Scientist: How does a nanobody grip a largely helical surface where greasy side chains lie among acidic ones? It has to cover the former without stranding the latter away from water or polar partners. Our target is a carrier domain-containing protein from Sphaerobacteraceae.

Target: MTVDGAVKGPIREWLMANATGGRPVSDDQPLIRDGLLTSLMVVELVMFLEQQFGVVIDDMDVSEENFASIQAIAELVDRKRA

Starting nanobody: QVQLVETGGGLVQTGGSLRLSCKASGRTGSIEAMGWFRQAPGKERDFVAKIYFSGGYTTYADSVKGRFTISRDNASNMVYLLMNNLKPEDTAVYYCAALTLGPGRNLFESIKYYWGQGTQVTVSS

Predicted structure:
């Protein structure tokens, strides 16, 4: 199933507020490669995802693959919600 | 590095309460969150509760919501788990964990968890 836009929207808003200064972020933009995330921002983003979606993101979930893009993060959230 | 020591475990009757404590020492300035996990015999380690040091946000496993409370003493790097209305299924070794940001060669090598030795909680019928 495709990842619901209701998951991607909040993630995009968070990134615009915290990483890009309001600039648009596409679903497949490379967040790590393009230098949009710092280690502290990843921790803050994890806290946001847990709070926003009621999921638990543990140490094995925090990886470059899972945080590479809005699409990847949304897929992680969907897996943790199931 | 970071060292974590749990105390407060023990034997308690169903419906009882315990308070677990975890003291962090070492490079404690690197800690961004602390939490509790538990492992019952023959089972995988399960998340229990976590508190983030920036902002004080807390998260709980569904199975403990409303019964357990995680809290933090900002001055001492102590984190507590108050466990009320304990049930036999809460029986486990409880581990303290700390999420840290440290040096690393890349973004994700700098994000590390440290673990305590565990403390036994046994809830009798």
């Amino acid at each position: 199933m495709t990842v619901d836009g209701a998951v991607k929207g909040p993630i995009r808003e968070w990134l615009m507020a915290n990483a890009t200064g309001g600039r648009p972020v596409s679903d497949d933009q490379p967040l790590i490669r393009d230098g949009l995330l710092t280690s502290l921002m990843v921790v803050e983003l994890v806290m946001f995802l847990e709070q926003q979606f009621g999921v638990v993101i543990d140490d094995m979930d925090v990886s470059e693959e899972n945080f590479a893009s809005i699409q990847a993060i949304a897929e992680l959230v969907d897996r943790k919600r199931a | 590095q970071v060292q974590l020591v749990e105390t407060g475990g023990g034997l308690v009757q169903t419906g009882g309460s315990l308070r677990l404590s975890c003291k962090a020492s070492g490079r404690t300035g690197s800690i961004e969150a602390m939490g509790w996990f538990r492992q019952a015999p023959g089972k995988e380690r399960d998340f229990v509760a976590k508190i983030y040091f920036s902002g004080g946000y807390t998260t709980y496993a569904d199975s403990v919501k409303g019964r357990f409370t995680i809290s933090r003493d900002n001055a001492s790097n102590m984190v507590y788990l108050l466990m009320n209305n304990l049930k036999p299924e809460d029986t486990a070794v409880y581990y303290c964990a700390a999420l840290t940001l440290g040096p690393g060669r890349n973004l994700f090598e700098s994000i590390k968890y440290y673990w305590g030795q565990g403390t036994q909680v046994t809830v009798s019928s």

Colleague: Every structure and binding effect here is computed, with none tested experimentally. Numbering runs sequentially along each chain. The binder's CDR2 loop meets target Met47 and Glu50, while CDR3 covers the region around target Ser39 and Val42. Binder Arg45 and Lys50 form salt bridges with target Asp59 and Glu50, respectively. Each mutant is made from the template, the best nanobody so far.

Scientist: With Tyr57 to Phe and Ser110 to Ala, does it hold on as well?

Colleague: Yes, just as well in the prediction, so the template stays. In CDR2, Phe57 lies against target Met47 and Gln51 without needing a hydroxyl. In CDR3, Ala110 gives up a hydrogen bond to target Ser39, which seems dispensable.

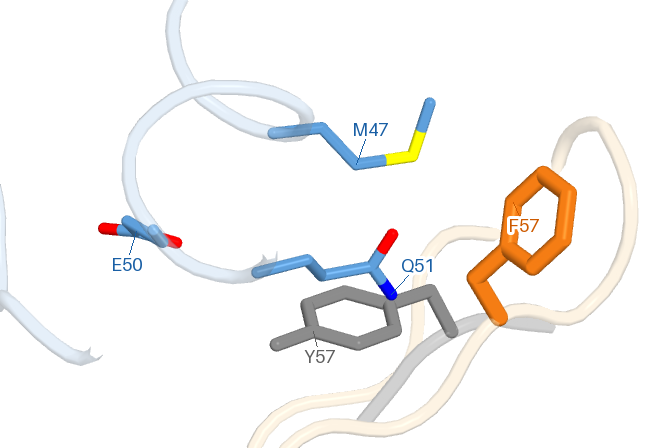
Tyr57 to Phe near target Met47, Glu50 and Gln51, with the old side chain gray, the new orange and target residues blue. Only one of the repeated predictions is pictured each time, with dashes for its possible hydrogen bonds; some don't hold up in repeat predictions, and the text doesn't count them.

Scientist: What is your verdict on Tyr57 to Phe with Tyr113 to Asn?

Colleague: Neutral; predicted binding is flat, and neither is kept. Phe57 retains its neighbours, while CDR3's shorter Asn113 only grazes target Asp59, where the tyrosine rests.

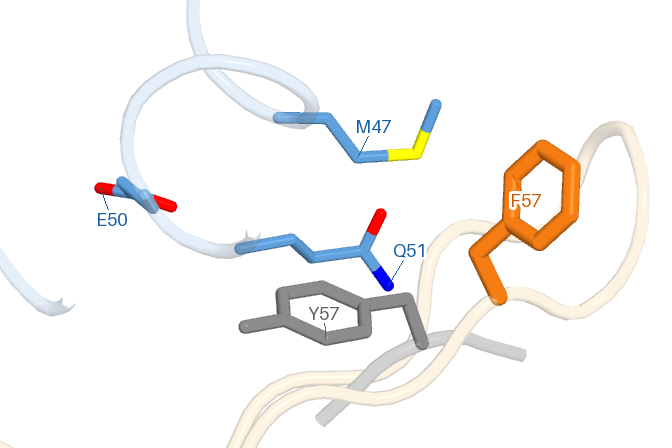
Tyr57 to Phe beside target Met47, Glu50 and Gln51.

Scientist: Is Tyr52 to Trp with Gly55 to Asn a better binder?

Colleague: Yes, predicted better, and this CDR2 pair enters the template. Trp52 keeps the hydrogen bond to target Glu50 and extends its packing from target Val43 and Met47 to Val46 and Glu50. Asn55 brushes target Met47 and Gln51, while some contacts elsewhere disappear. The larger ring plausibly explains the gain, though the mutations aren't separated.

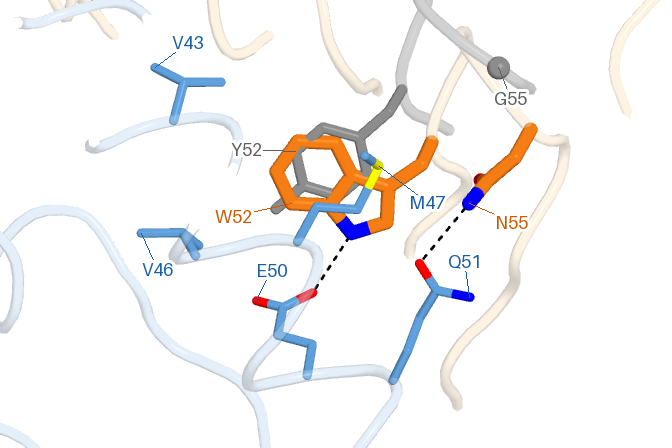
Tyr52 to Trp and Gly55 to Asn with target Val43, Val46, Met47, Glu50 and Gln51.

Scientist: Does Thr100 to Ala preserve the grip?

Colleague: Yes, and it is predicted to improve it, so Ala100 stays. Neither residue at this CDR3 position steadily touches the target, but binder Phe108 now reaches target Phe67. The loop may settle differently.

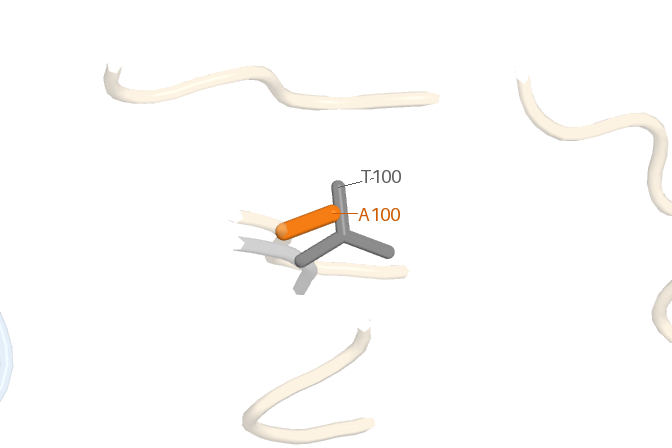
Thr100 to Ala, with no target residue close enough to show.

Scientist: How do you judge Tyr57 to Asn with Leu107 to Phe?

Colleague: Very unfavourable; modelled binding falls sharply. Asn57 loses target Gln51, and binder Trp52 stops packing against target Glu50. CDR3's Phe107 adds target Ile32 to leucine's contacts. Either the missing ring at 57 or the bulk at 107 could be responsible.

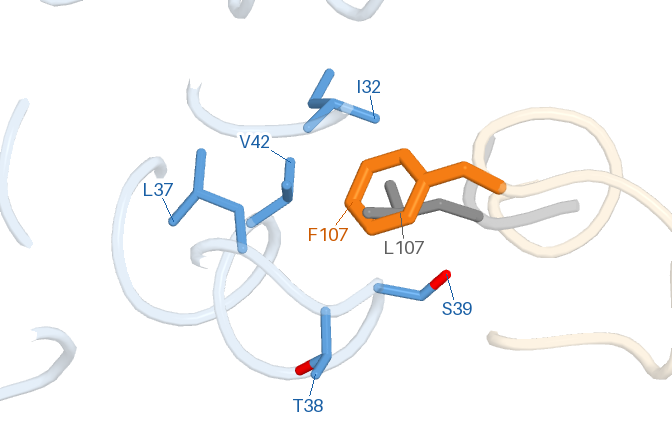
Leu107 to Phe among target Ile32, Leu37, Thr38, Ser39 and Val42.

Scientist: Does Glu32 to Gln with Tyr113 to Phe beat the template?

Colleague: No, it is predicted comparable and isn't kept. CDR1's residue 32 touches target Val43 with or without its charge. Phe113 loses target Asp58 but keeps Asp59 and Val62, suggesting the hydroxyl matters little.

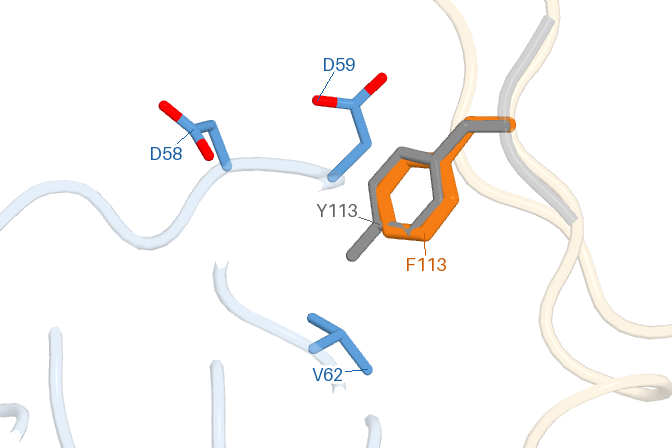
Tyr113 to Phe beside target Asp58, Asp59 and Val62.

Scientist: Does the Tyr113 to Leu mutant hold on as well?

Colleague: No, far less well in the prediction. Leu113 keeps only target Asp59, and binder Phe108 loses target Phe67. Since Phe and, on an earlier template, Asn are tolerated, a flat ring or amide may fit here better than a branched aliphatic group.

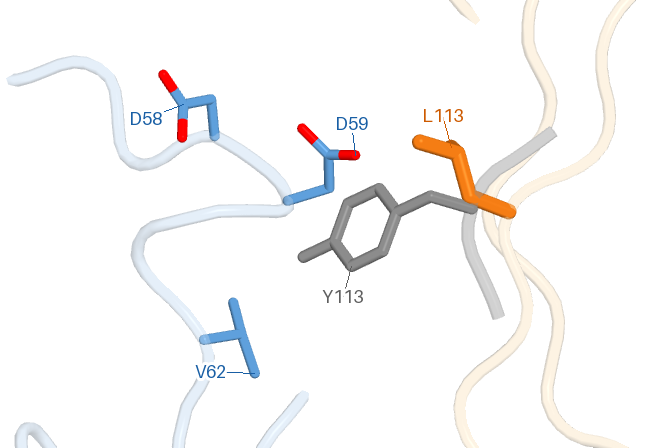
Tyr113 to Leu beside target Asp58, Asp59 and Val62.

Scientist: Your verdict on Phe108 to Leu with Ile111 to Ser?

Colleague: Strongly unfavourable for predicted binding. In the template, these CDR3 residues together cover target Ile32, Val42, Val43, Val62 and Phe67. The mutant cannot be placed reliably, so its contacts are unknown, and lost hydrophobic coverage is only a plausible explanation.

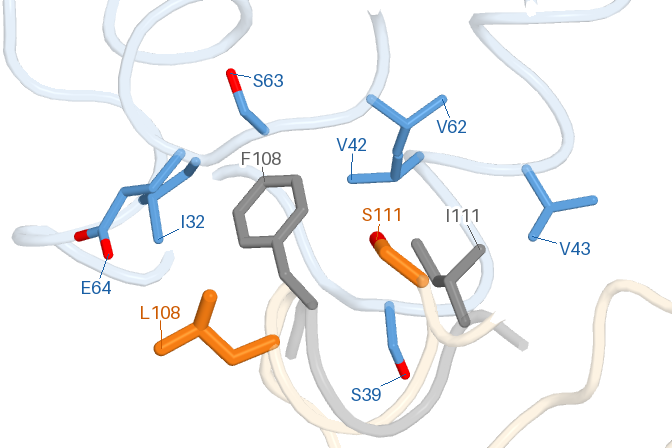
Phe108 to Leu and Ile111 to Ser with target residues including Ile32, Val42, Val43 and Val62.

Scientist: Is Tyr57 to Phe with Leu107 to Ile expected to bind better?

Colleague: Yes, predicted better, and both join the template. Phe57 adds target Glu50 to its Gln51 contact, while Ile107 trades target Leu37 for Ile32. Phe57 appears in earlier neutral pairs, hinting that isoleucine's branching helps, but neither mutation is tested alone.

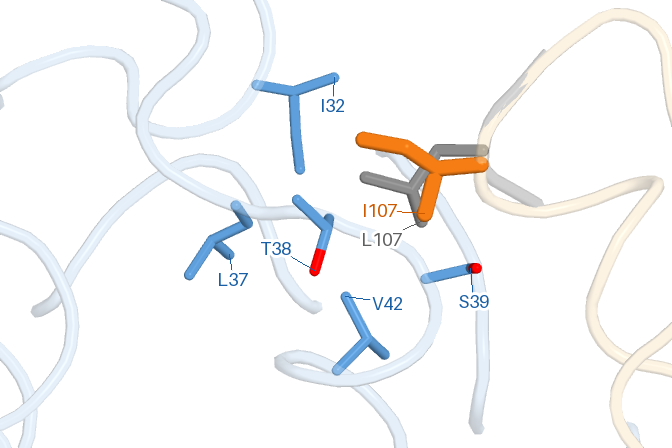
Leu107 to Ile among target Ile32, Leu37, Thr38, Ser39 and Val42.

Scientist: Does the hold survive Trp52 to Ser?

Colleague: It is predicted to be much weaker. Ser52 reaches only target Met47, losing Val43, Val46 and the hydrogen bond to Glu50. Serine is probably too small to replace a ring that both covers hydrophobic surface and donates to a carboxylate.

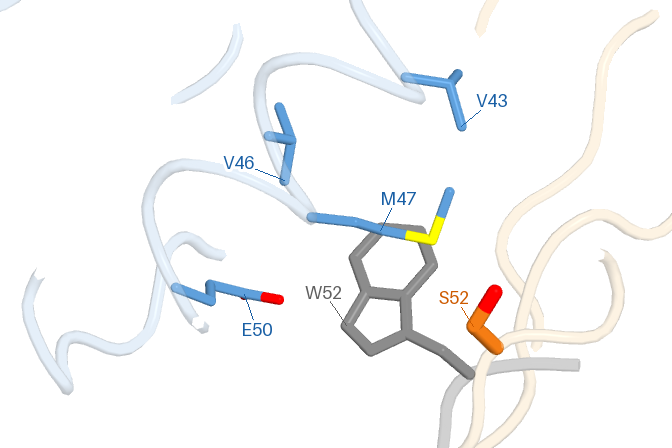
Trp52 to Ser facing target Val43, Val46, Met47 and Glu50.

Scientist: How would you rate Ser54 to Ala with Phe108 to Leu?

Colleague: Unfavourable; computed binding goes down. CDR2's Ala54 loses just a glancing contact with target Met47. Leu108 keeps target Ile32, Ser63 and Glu64 but misses Val42, Val62 and Phe67, suggesting it underfills that patch.

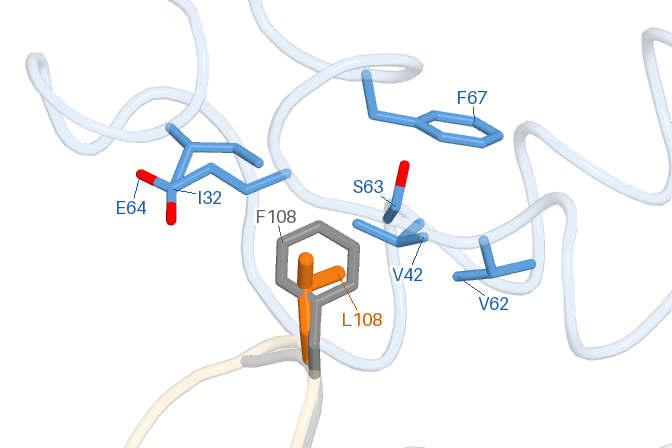
Phe108 to Leu with target residues including Ile32, Val42, Val62 and Phe67.

Scientist: Does Phe57 to Ile with Tyr113 to Thr make a better binder?

Colleague: No, predicted far worse. Ile57 keeps target Gln51 but loses Glu50, as does the packing of binder Lys50 and Trp52. Thr113 still meets target Asp59. Both mutations replace rings with branched side chains, and either could hurt.

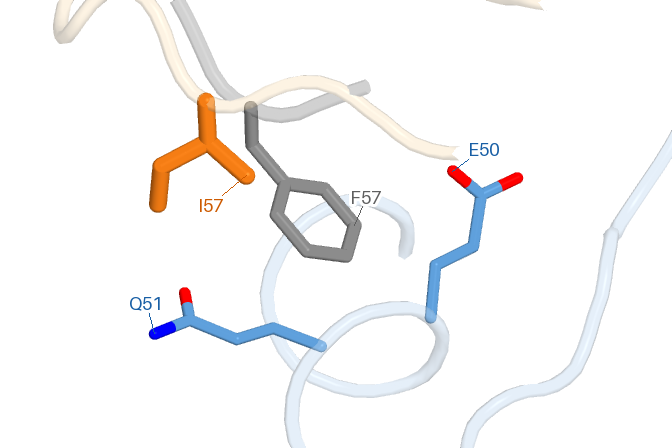
Phe57 to Ile beside target Glu50 and Gln51.

Scientist: With Phe108 to Leu and Ser110 to Asp, is the grip as good?

Colleague: No, the modelled grip is far weaker. Leu108 loses target Val62 and Phe67, and binder Ile107 loses target Ile32 and Val42. Asp110 sits more closely against target Ser39, but bringing a charge to this interface may add a penalty.

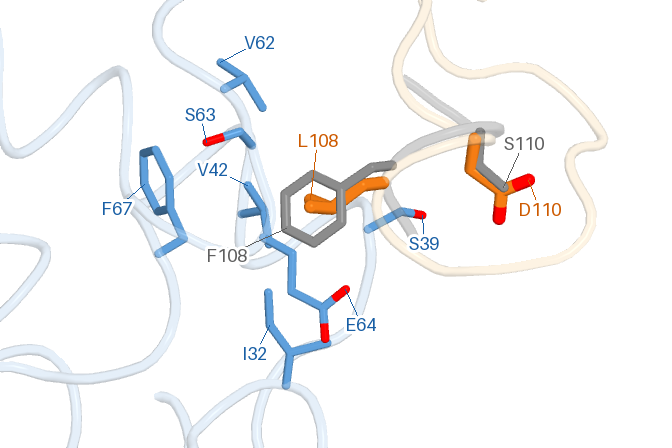
Phe108 to Leu and Ser110 to Asp with target residues including Ser39, Val42, Val62 and Phe67.

Scientist: What verdict goes to Thr59 to Ile with Ile111 to Phe?

Colleague: Unfavourable; expected binding drops. CDR2's Ile59 settles against target Val56. Phe111 leaves target Ser39 and Val42 for Val46, Asp59 and Val62, while binder Phe108 loses target Val42 and Phe67. The new ring may displace its neighbour.

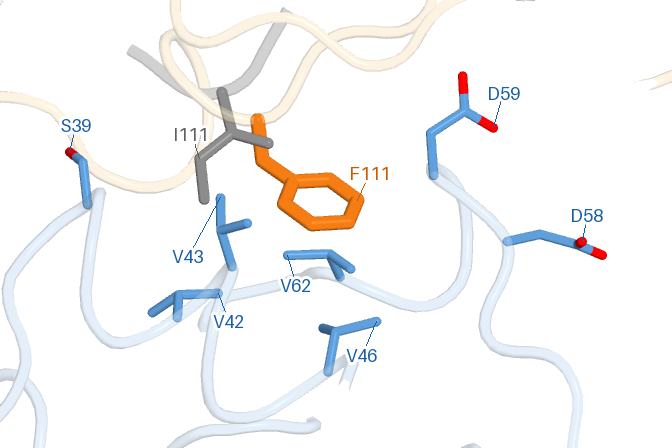
Ile111 to Phe with target residues including Ser39, Val42, Val46 and Val62.

Scientist: Is Leu101 to Met with Phe108 to Gly an improvement?

Colleague: No, predicted much worse. CDR3's Met101 keeps target Ser39 and Val43 but loses Leu40. Gly108 makes no lasting contact, probably leaving the ring's patch largely uncovered and loosening the loop.

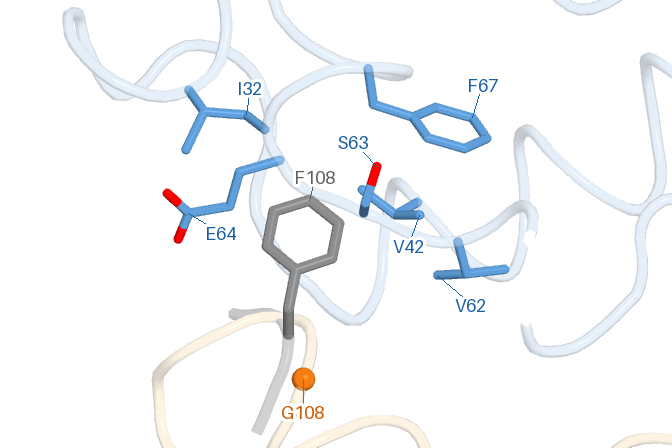
Phe108 to Gly with target residues including Ile32, Val42, Val62 and Phe67.

Scientist: Does Pro103 to Asp with Arg105 to Thr hold on equally well?

Colleague: No, less well by prediction. Neither CDR3 position steadily touches the target before or after, so contacts don't explain it. Altered loop shape or a more negative charge might contribute.

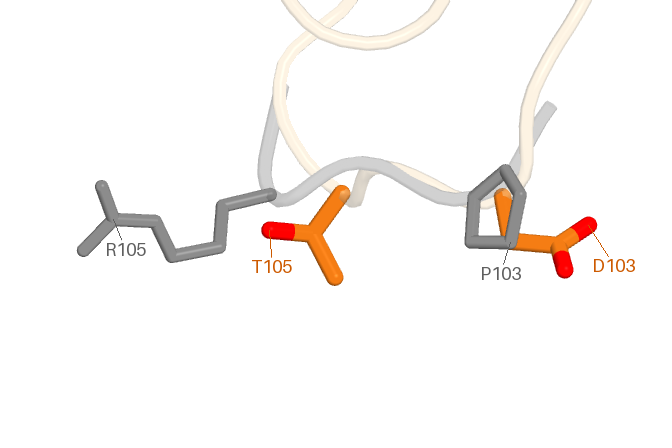
Pro103 to Asp and Arg105 to Thr, with no target residue close enough to show.

Scientist: How do you judge Phe57 to Tyr with Tyr113 to His?

Colleague: Neutral; predicted binding is level, and the template stands. Tyr57 keeps target Gln51 while losing Glu50, and His113 still rests on target Asp59, consistent with flat side chains fitting there.

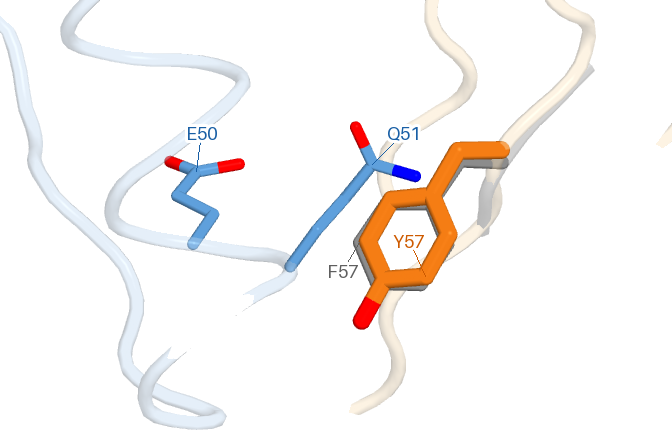
Phe57 to Tyr beside target Glu50 and Gln51.

Scientist: Which design comes out best?

Colleague: The one carrying Tyr52 to Trp, Gly55 to Asn, Tyr57 to Phe, Thr100 to Ala and Leu107 to Ile. It is predicted to bind far better than the start, with a confidently modelled interface.

Final nanobody: QVQLVETGGGLVQTGGSLRLSCKASGRTGSIEAMGWFRQAPGKERDFVAKIWFSNGFTTYADSVKGRFTISRDNASNMVYLLMNNLKPEDTAVYYCAALALGPGRNIFESIKYYWGQGTQVTVSS

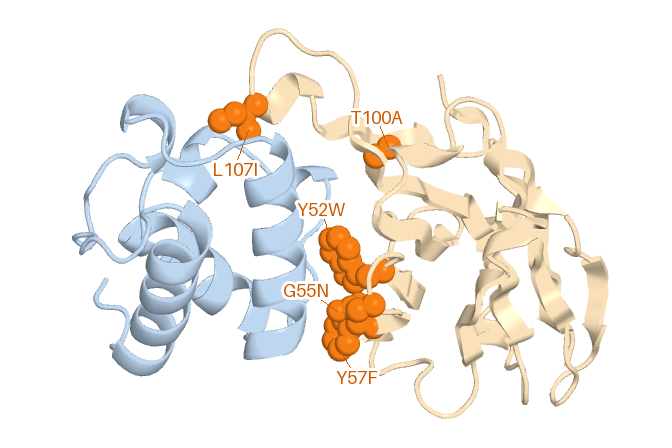
The final complex, with the target pale blue, the binder pale orange and side chains that differ from the start as orange spheres.

Scientist: So what does this target want from a binder?

Colleague: The predictions favour two aromatic anchors. Binder Trp52 covers target Val43, Val46 and Met47 while hydrogen bonding to Glu50, and binder Phe108 covers target Ile32, Val42, Val62 and Phe67. Aliphatic side chains at binder 101, 107 and 111 surround target Ser39, and the salt bridges from binder Arg45 and Lys50 persist, though no mutation tests them.

On the binder, they also favour Ala over Thr at 100, Phe or Tyr at 57, and a flat group at 113. They argue against shrinking either anchor or placing Leu at 113. With less certainty, because the mutations come in pairs, they discourage Phe at 107 or 111, Asp at 110, and replacing Pro103 and Arg105.